Designing an antibody against a Pseudomonadota effector-associated domain-containing protein

A helical protein surface that mixes charged and nonpolar side chains poses an awkward problem: a binder has to cover the greasy parts without stripping water from charges that it cannot pair. Here that surface belonged to an effector-associated domain-containing protein from Pseudomonadota, possibly a single domain of it, and the binder was an antibody Fv.

Target sequence: MNGASDFAQRSSEVRHLVATADLPSAIRKTMDLVRDFSGREHLDEVTVVSMTFCEIECGRRRDELNFEAAMQEKKKIARQLLGLVGEVEIHLVEVGHA

Starting antibody: VH: QVQLVQSGAEVKKPGSSVKVSCKASGGNFKKHSISWVRQAPGQGLEWMGGITPRLDAANYAQKFQGRVTITADESTSTAYMELSSLRSEDTAVYYCARRNREFDEDTGRYKLYLDIWGQGTTVTVSS VL: QSALTQPASVSASPGQSITISCTGTSSEIGGNLWISWYQQHPGKAPKLLIFDVSKRPSGVSHRFSGSKSGNTASLTISGLQAEDEADYYCSSAVPGTGIVFGTGTKVTVL

Structure prediction before any mutation:
């Protein structure tokens, strides 16, 4: 019913999950947000982010990626998620409704 | 620095249309948005709508839906607002303003505010 | 779509502080960080004072500050001066709607 209010709550939740470094939850919530409020291009992008996160975790377990390098890659993922939320936000302001 | 220069004052009869121009100089016209805001004598600011040239997309306030058309010409860095079926209550100063769309890497959010305003265009609709 | 609610007028003596409220819905204010404030002197175009709830653009006096609590945003002007006499508008950029302005507040310096 009130898509703008639902978006505001869910986008705030994603930002909180990023701020607390809960990237698995942030990725999942961003995927749902993009699916509900945007188009396929953004969905494909968040899917690649999810795959990249899994590769980082796999690399850490195989000792192929040290702690500092893994943290830098996760920061990039965090910025990508915030950027995706921002693109959906600005889209909903500029176009009114997706 | 970035400036928005609007077309001159207009006097119109009821039932006619007016088209106000807003030329941007400096800055990246395509990157940002242009909003149109009007102010009737003694009244507050009222957002009419805006356009994002990069998206070729315009959005309109519900009150003006059907009467306002907002367009942009990237080659001249000029936005236009056309208001049709004019009435005396459309007498107002019409402003264009740049809506800043820069991404703030420190906060992880886009900036969305009206940072640069045109000088205003007075439109008078004689009754 | 209703304008954001502001008091019609606020007055104080030079040197005092005033606070202007701006109230809306959760989508307009409470859950929204795209909140800005504009100053308008008579016959002039509006000027940006505050963006993103509390940030000042370059060249805006530190006497102006912004905050938000619940569904109410606030502009505070400390050390009130004669040139602060103007109209003040809040605004939010609302996903699904566009830009919404407040009703405006006339500040009078006594």

All structures and binding outcomes described here were computed, not measured at the bench. Residues are numbered sequentially along each chain, not by an antibody scheme. Each round was built on the best design so far, called the parent.

Round 1. Heavy-chain R109S in CDR-H3 was combined with light-chain G98E in CDR-L3. The starting antibody had no reliable placement on the target, so neither old residue had assignable contacts. Predicted affinity fell, and both substitutions were dropped. The variant's placement was also uncertain, and the two effects could not be separated.

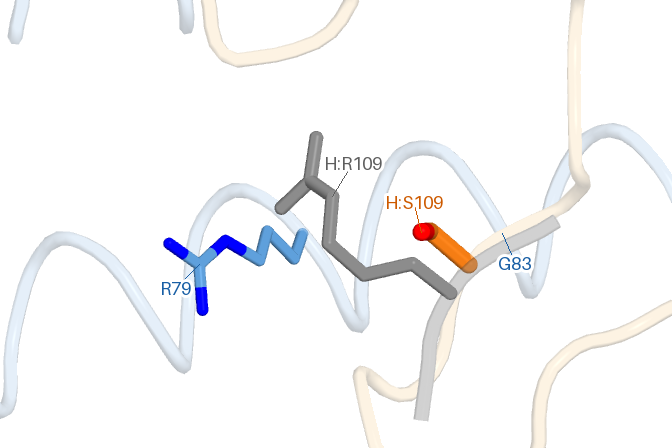
Heavy-chain R109S near target R79 and G83, with the old binder laid onto the new pose, the old side chain gray, the new one orange and target residues blue. Here and below, any dashes link polar atoms that lie close in one sampled model; the description keeps to bonds found in a majority of the models.

Round 2. Heavy-chain R109E reversed the charge of the same arginine, whose partners were still unknown. By the model, this variant was less likely to bind than the parent. It yielded no trustworthy complex to explain why.

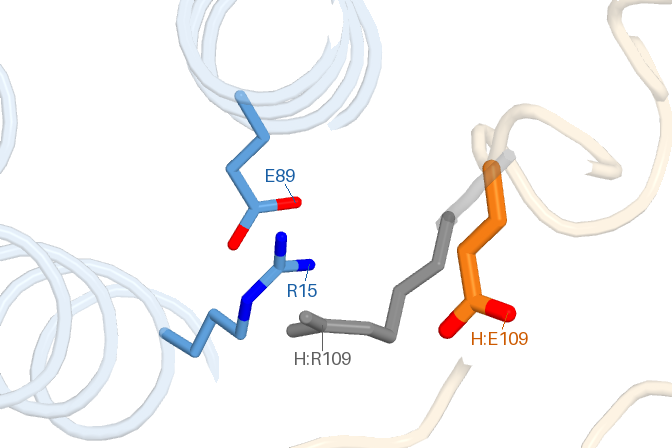
Heavy-chain R109E, shown with target R15 and E89.

Round 3. Heavy-chain R109L replaced that arginine with a nonpolar side chain. Predicted affinity fell again, and the starting antibody remained the parent. The docking stayed unresolved, but losses with both an acid and a hydrophobe suggested that arginine's length or charge was useful.

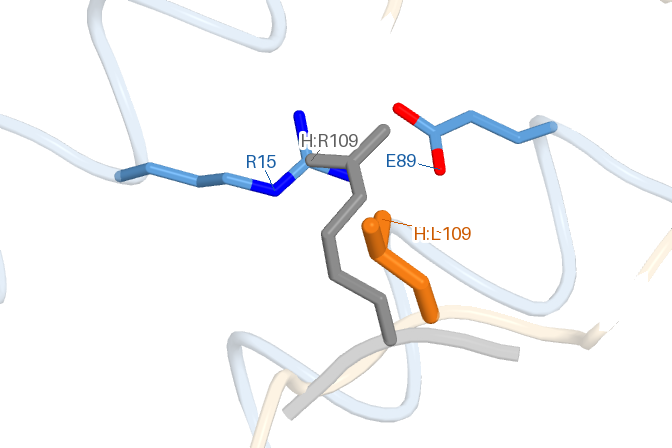
Heavy-chain R109L, shown with target R15 and E89.

Round 4. Heavy-chain G108L added a side chain at the neighboring CDR-H3 glycine, which likewise had no defined contacts. Predicted affinity rose, and the variant became the parent. The antibody now took a definite position, with the leucine against target R79 and L82. Covering L82 and the aliphatic stem of R79 probably gave the loop an anchor that glycine could not supply.

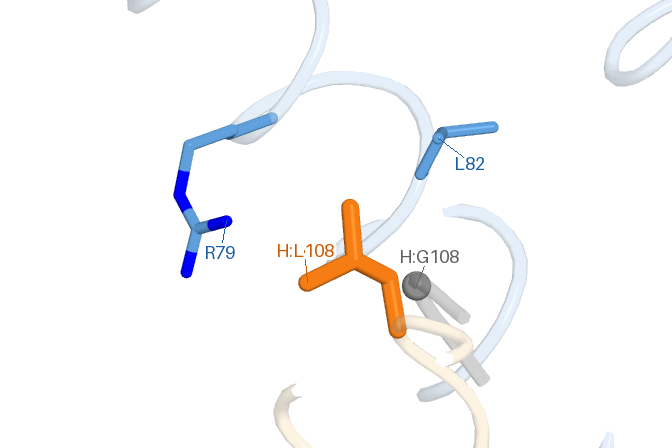
Heavy-chain G108L, shown with target R79 and L82.

Round 5. Heavy-chain Y110N replaced a CDR-H3 tyrosine that lay across target G86, E87 and I90 and hydrogen-bonded to E87. The model judged the variant less likely to bind, and tyrosine stayed. With asparagine, the complex became uncertain again. A glycine leaves a shallow patch on a helix where a ring can lie flat, and asparagine was probably too small to cover it while reaching the glutamate.

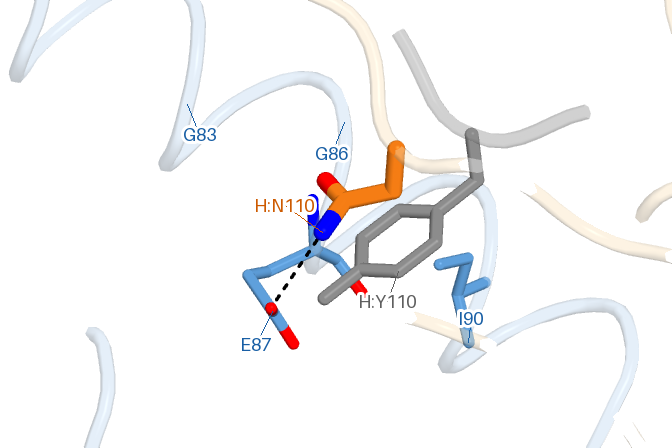
Heavy-chain Y110N, shown with target G83, G86, E87 and I90.

Round 6. Heavy-chain R101K came together with light-chain G98Y. The CDR-H3 arginine had rested on target I90 and formed a salt bridge with E94, while the glycine had grazed target V93. Predicted affinity fell, so neither was kept. The variant could not be placed reliably. Lysine may have lacked arginine's reach, or tyrosine may have crowded the interface, but neither was tested alone.

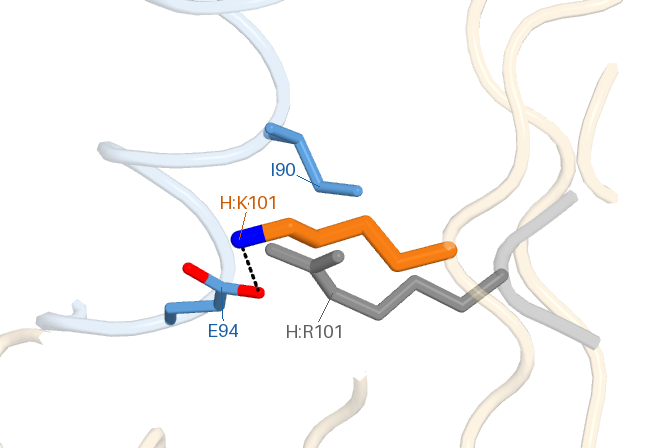
Heavy-chain R101K, shown with target I90 and E94.

Round 7. Heavy-chain T52V in CDR-H2 and R99L in CDR-H3 changed two partners of target E94: the threonine had touched and hydrogen-bonded to it, and the arginine had made a salt bridge. Predicted affinity rose sharply, and both substitutions entered the parent. Valine still lay against E94, while leucine only brushed it. Heavy-chain S33 gained packing and a hydrogen bond with that glutamate, and heavy-chain A57 met target V95. Heavy-chain R101 lost its packing on target E94, heavy-chain R109 its salt bridge to target E89, and light-chain S27 its contact with target S5. The glutamate may have settled into a better-fitting site with serine as a replacement donor, although the credit belonged to the pair.

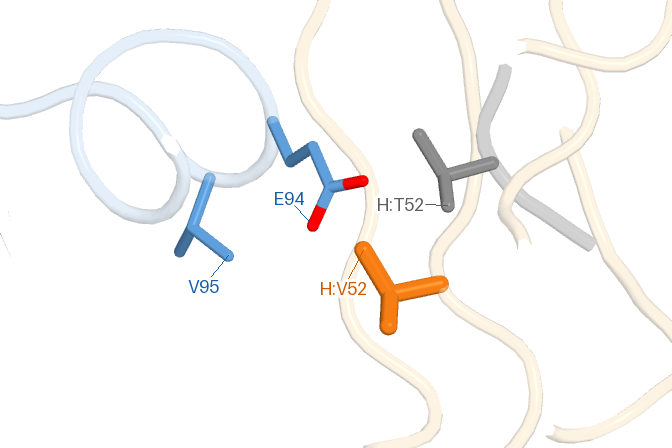
Heavy-chain T52V, shown with target E94 and V95.

Round 8. Heavy-chain N28D put a negative charge at a CDR-H1 position with no persistent target contact. Predicted affinity was essentially unchanged, and the parent was retained. Aspartate also stayed clear of the target, which probably explained the indifference.

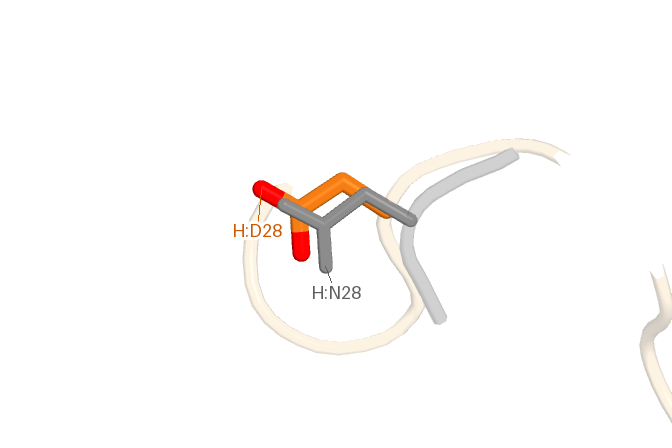
Heavy-chain N28D, with no target residue close enough to draw.

Round 9. Heavy-chain L108M changed the leucine that covered target R79 and L82 and made a backbone hydrogen bond to target R15. The variant was less likely to bind, by the model, and was set aside. Methionine preserved those contacts; elsewhere, heavy-chain R109 regained its salt bridge to target E89, and heavy-chain S33 lost its packing on target E94. The contacts gave no clear explanation, though the more flexible methionine may have cost more to hold in place.

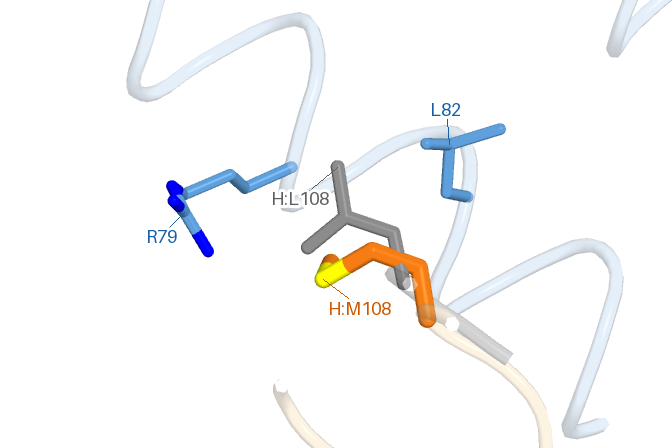
Heavy-chain L108M, shown with target R79 and L82.

Round 10. Heavy-chain L112F enlarged a CDR-H3 residue seated against target I90 and V93. Predicted affinity fell steeply, and leucine was retained. Phenylalanine kept both contacts and also reached target E94, as did new packing from heavy-chain R101. The ring probably strained a space suited to leucine or crowded the glutamate, so additional contact did not mean a better fit.

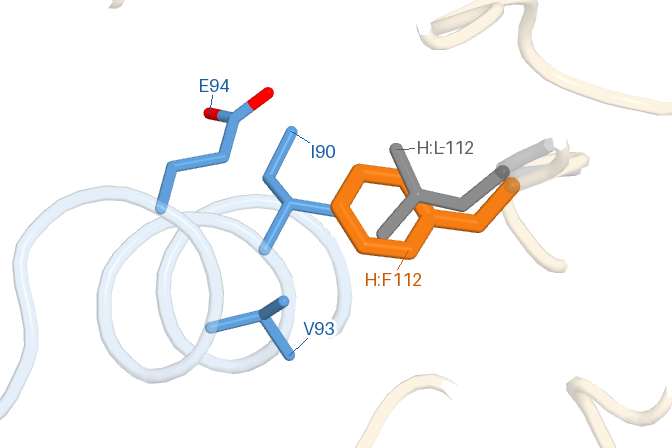
Heavy-chain L112F, shown with target I90, V93 and E94.

Round 11. Heavy-chain E105Y replaced the CDR-H3 glutamate that formed a salt bridge with target R79. The model rated this variant far less likely to bind than the parent. Tyrosine found no lasting contact, so the likely cause was an ion pair lost without compensation.

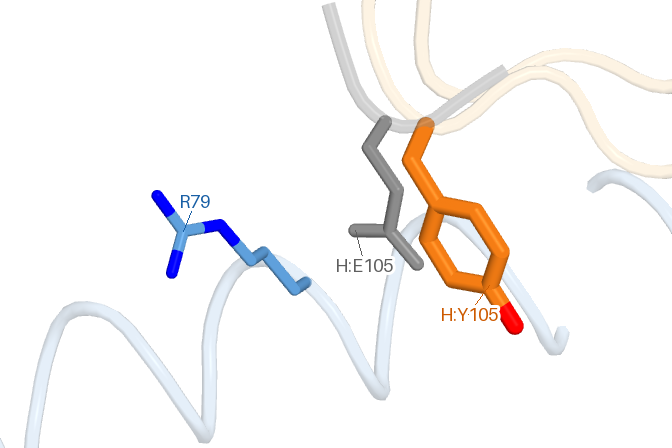
Heavy-chain E105Y, shown with target R79.

Round 12. Heavy-chain L108D was paired with light-chain G98A. The leucine had contacted target R79, L82 and, by a backbone hydrogen bond, R15; the glycine had skimmed target V93. A large fall in predicted affinity left the parent in place. Aspartate remained against R79 and L82 but lost the hydrogen bond, and alanine made no steady contact. Pressing a carboxylate onto a nonpolar patch was plausibly costly, even beside an arginine, but alanine may have contributed too.

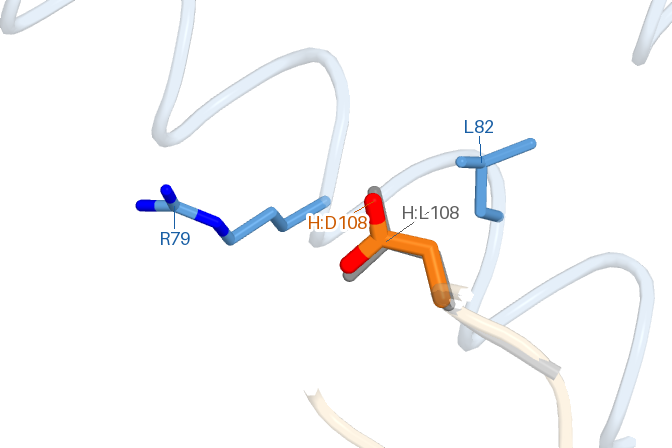
Heavy-chain L108D, shown with target R79 and L82.

Round 13. Heavy-chain L99T put a smaller, polar residue where leucine lightly touched target E94. Predicted affinity fell sharply, and leucine stayed. Threonine made the same marginal contact, while heavy-chain S33 lost its packing on target E94 and heavy-chain R109 regained its bridge to target E89. Direct contacts hardly explained so large a loss; leucine may instead have supported the loops around the glutamate.

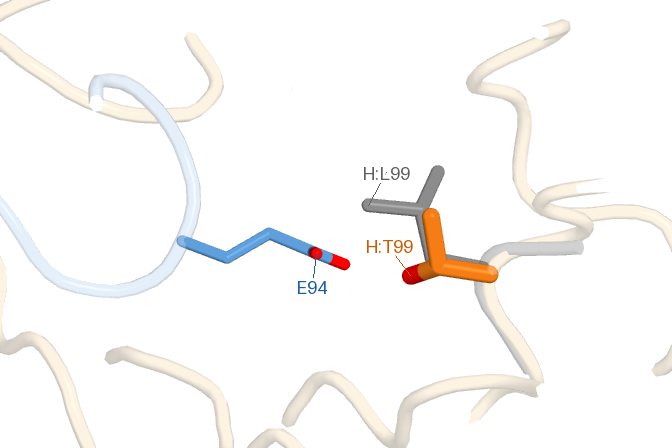
Heavy-chain L99T, shown with target E94.

Round 14. Heavy-chain R109Q neutralized an arginine that lay against target R15, close to a like charge. By the model, binding became less likely, and the parent stood. Glutamine scarcely reached R15, and heavy-chain L108 lost its backbone hydrogen bond to that residue. Arginines can stack despite their charges, and such packing may have positioned the loop, consistent with the earlier losses at this position.

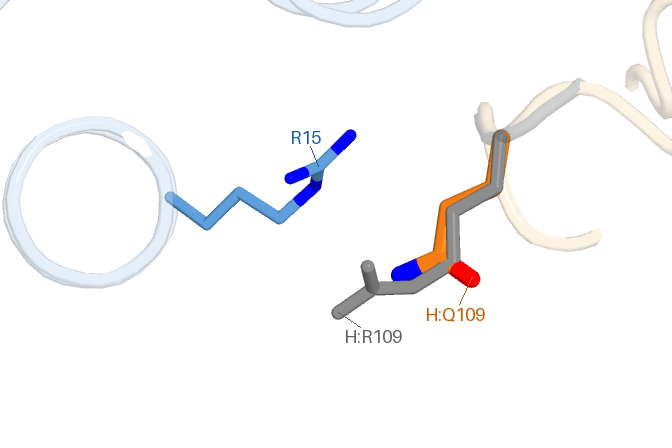
Heavy-chain R109Q, shown with target R15.

Round 15. Light-chain L33N exchanged a CDR-L1 leucine with no stable target contact for a polar residue. Predicted affinity rose, and the substitution was carried forward. Asparagine did not engage the target either, but heavy-chain R54 gained a salt bridge to target E41, light-chain P95 met target E89, and heavy-chain R101 lost a bridge to target E87. The benefit was presumably indirect, perhaps a small shift in how the antibody sat.

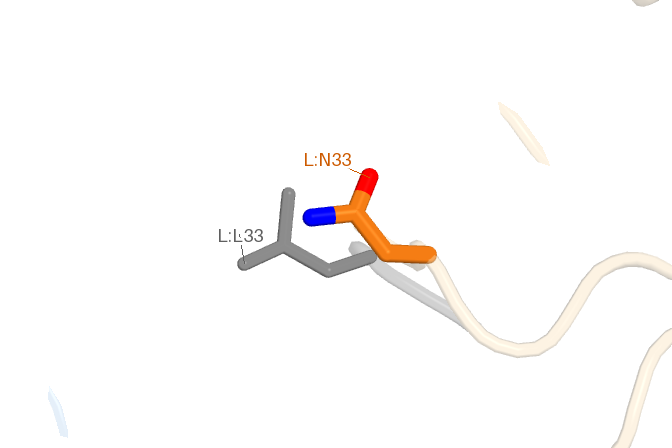
Light-chain L33N, with no target residue close enough to draw.

The best design carried heavy-chain T52V, R99L and G108L with light-chain L33N. It had a confidently predicted interface and, by the model, was far more likely to bind than the starting antibody.

Final antibody: VH: QVQLVQSGAEVKKPGSSVKVSCKASGGNFKKHSISWVRQAPGQGLEWMGGIVPRLDAANYAQKFQGRVTITADESTSTAYMELSSLRSEDTAVYYCARLNREFDEDTLRYKLYLDIWGQGTTVTVSS VL: QSALTQPASVSASPGQSITISCTGTSSEIGGNNWISWYQQHPGKAPKLLIFDVSKRPSGVSHRFSGSKSGNTASLTISGLQAEDEADYYCSSAVPGTGIVFGTGTKVTVL

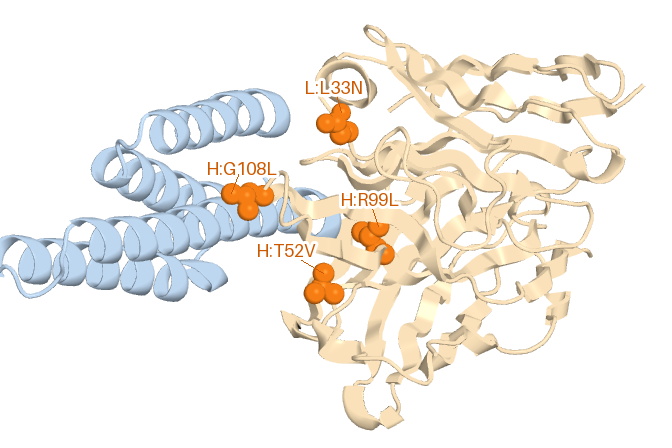
The whole final complex, with the target pale blue, the binder pale orange and side chains that differ from the start as orange spheres.

The predictions favored a CDR-H3 that laid nonpolar side chains along the target's helical surface and paired the charges beside them. On the heavy chain, that meant L108 on target R79 and L82, Y110 over target G86, E87 and I90, and L112 on target I90 and V93. It also meant an acid at heavy-chain 105 for target R79 and an arginine at heavy-chain 109 against target R15. Around target E94, the favored heavy-chain arrangement combined nonpolar V52 and L99 with a hydrogen bond from S33 and a salt bridge from R101. Heavy-chain F103 and light-chain W34 and P95 added packing but were never varied, and asparagine was preferred to leucine at light-chain 33, outside the direct contacts.

The heavy-chain changes to avoid, by the model, were an aromatic ring at 105 or 112, a small polar residue at 99 or 110, methionine or probably aspartate at 108, and removal of R109 merely because it sat beside another positive charge.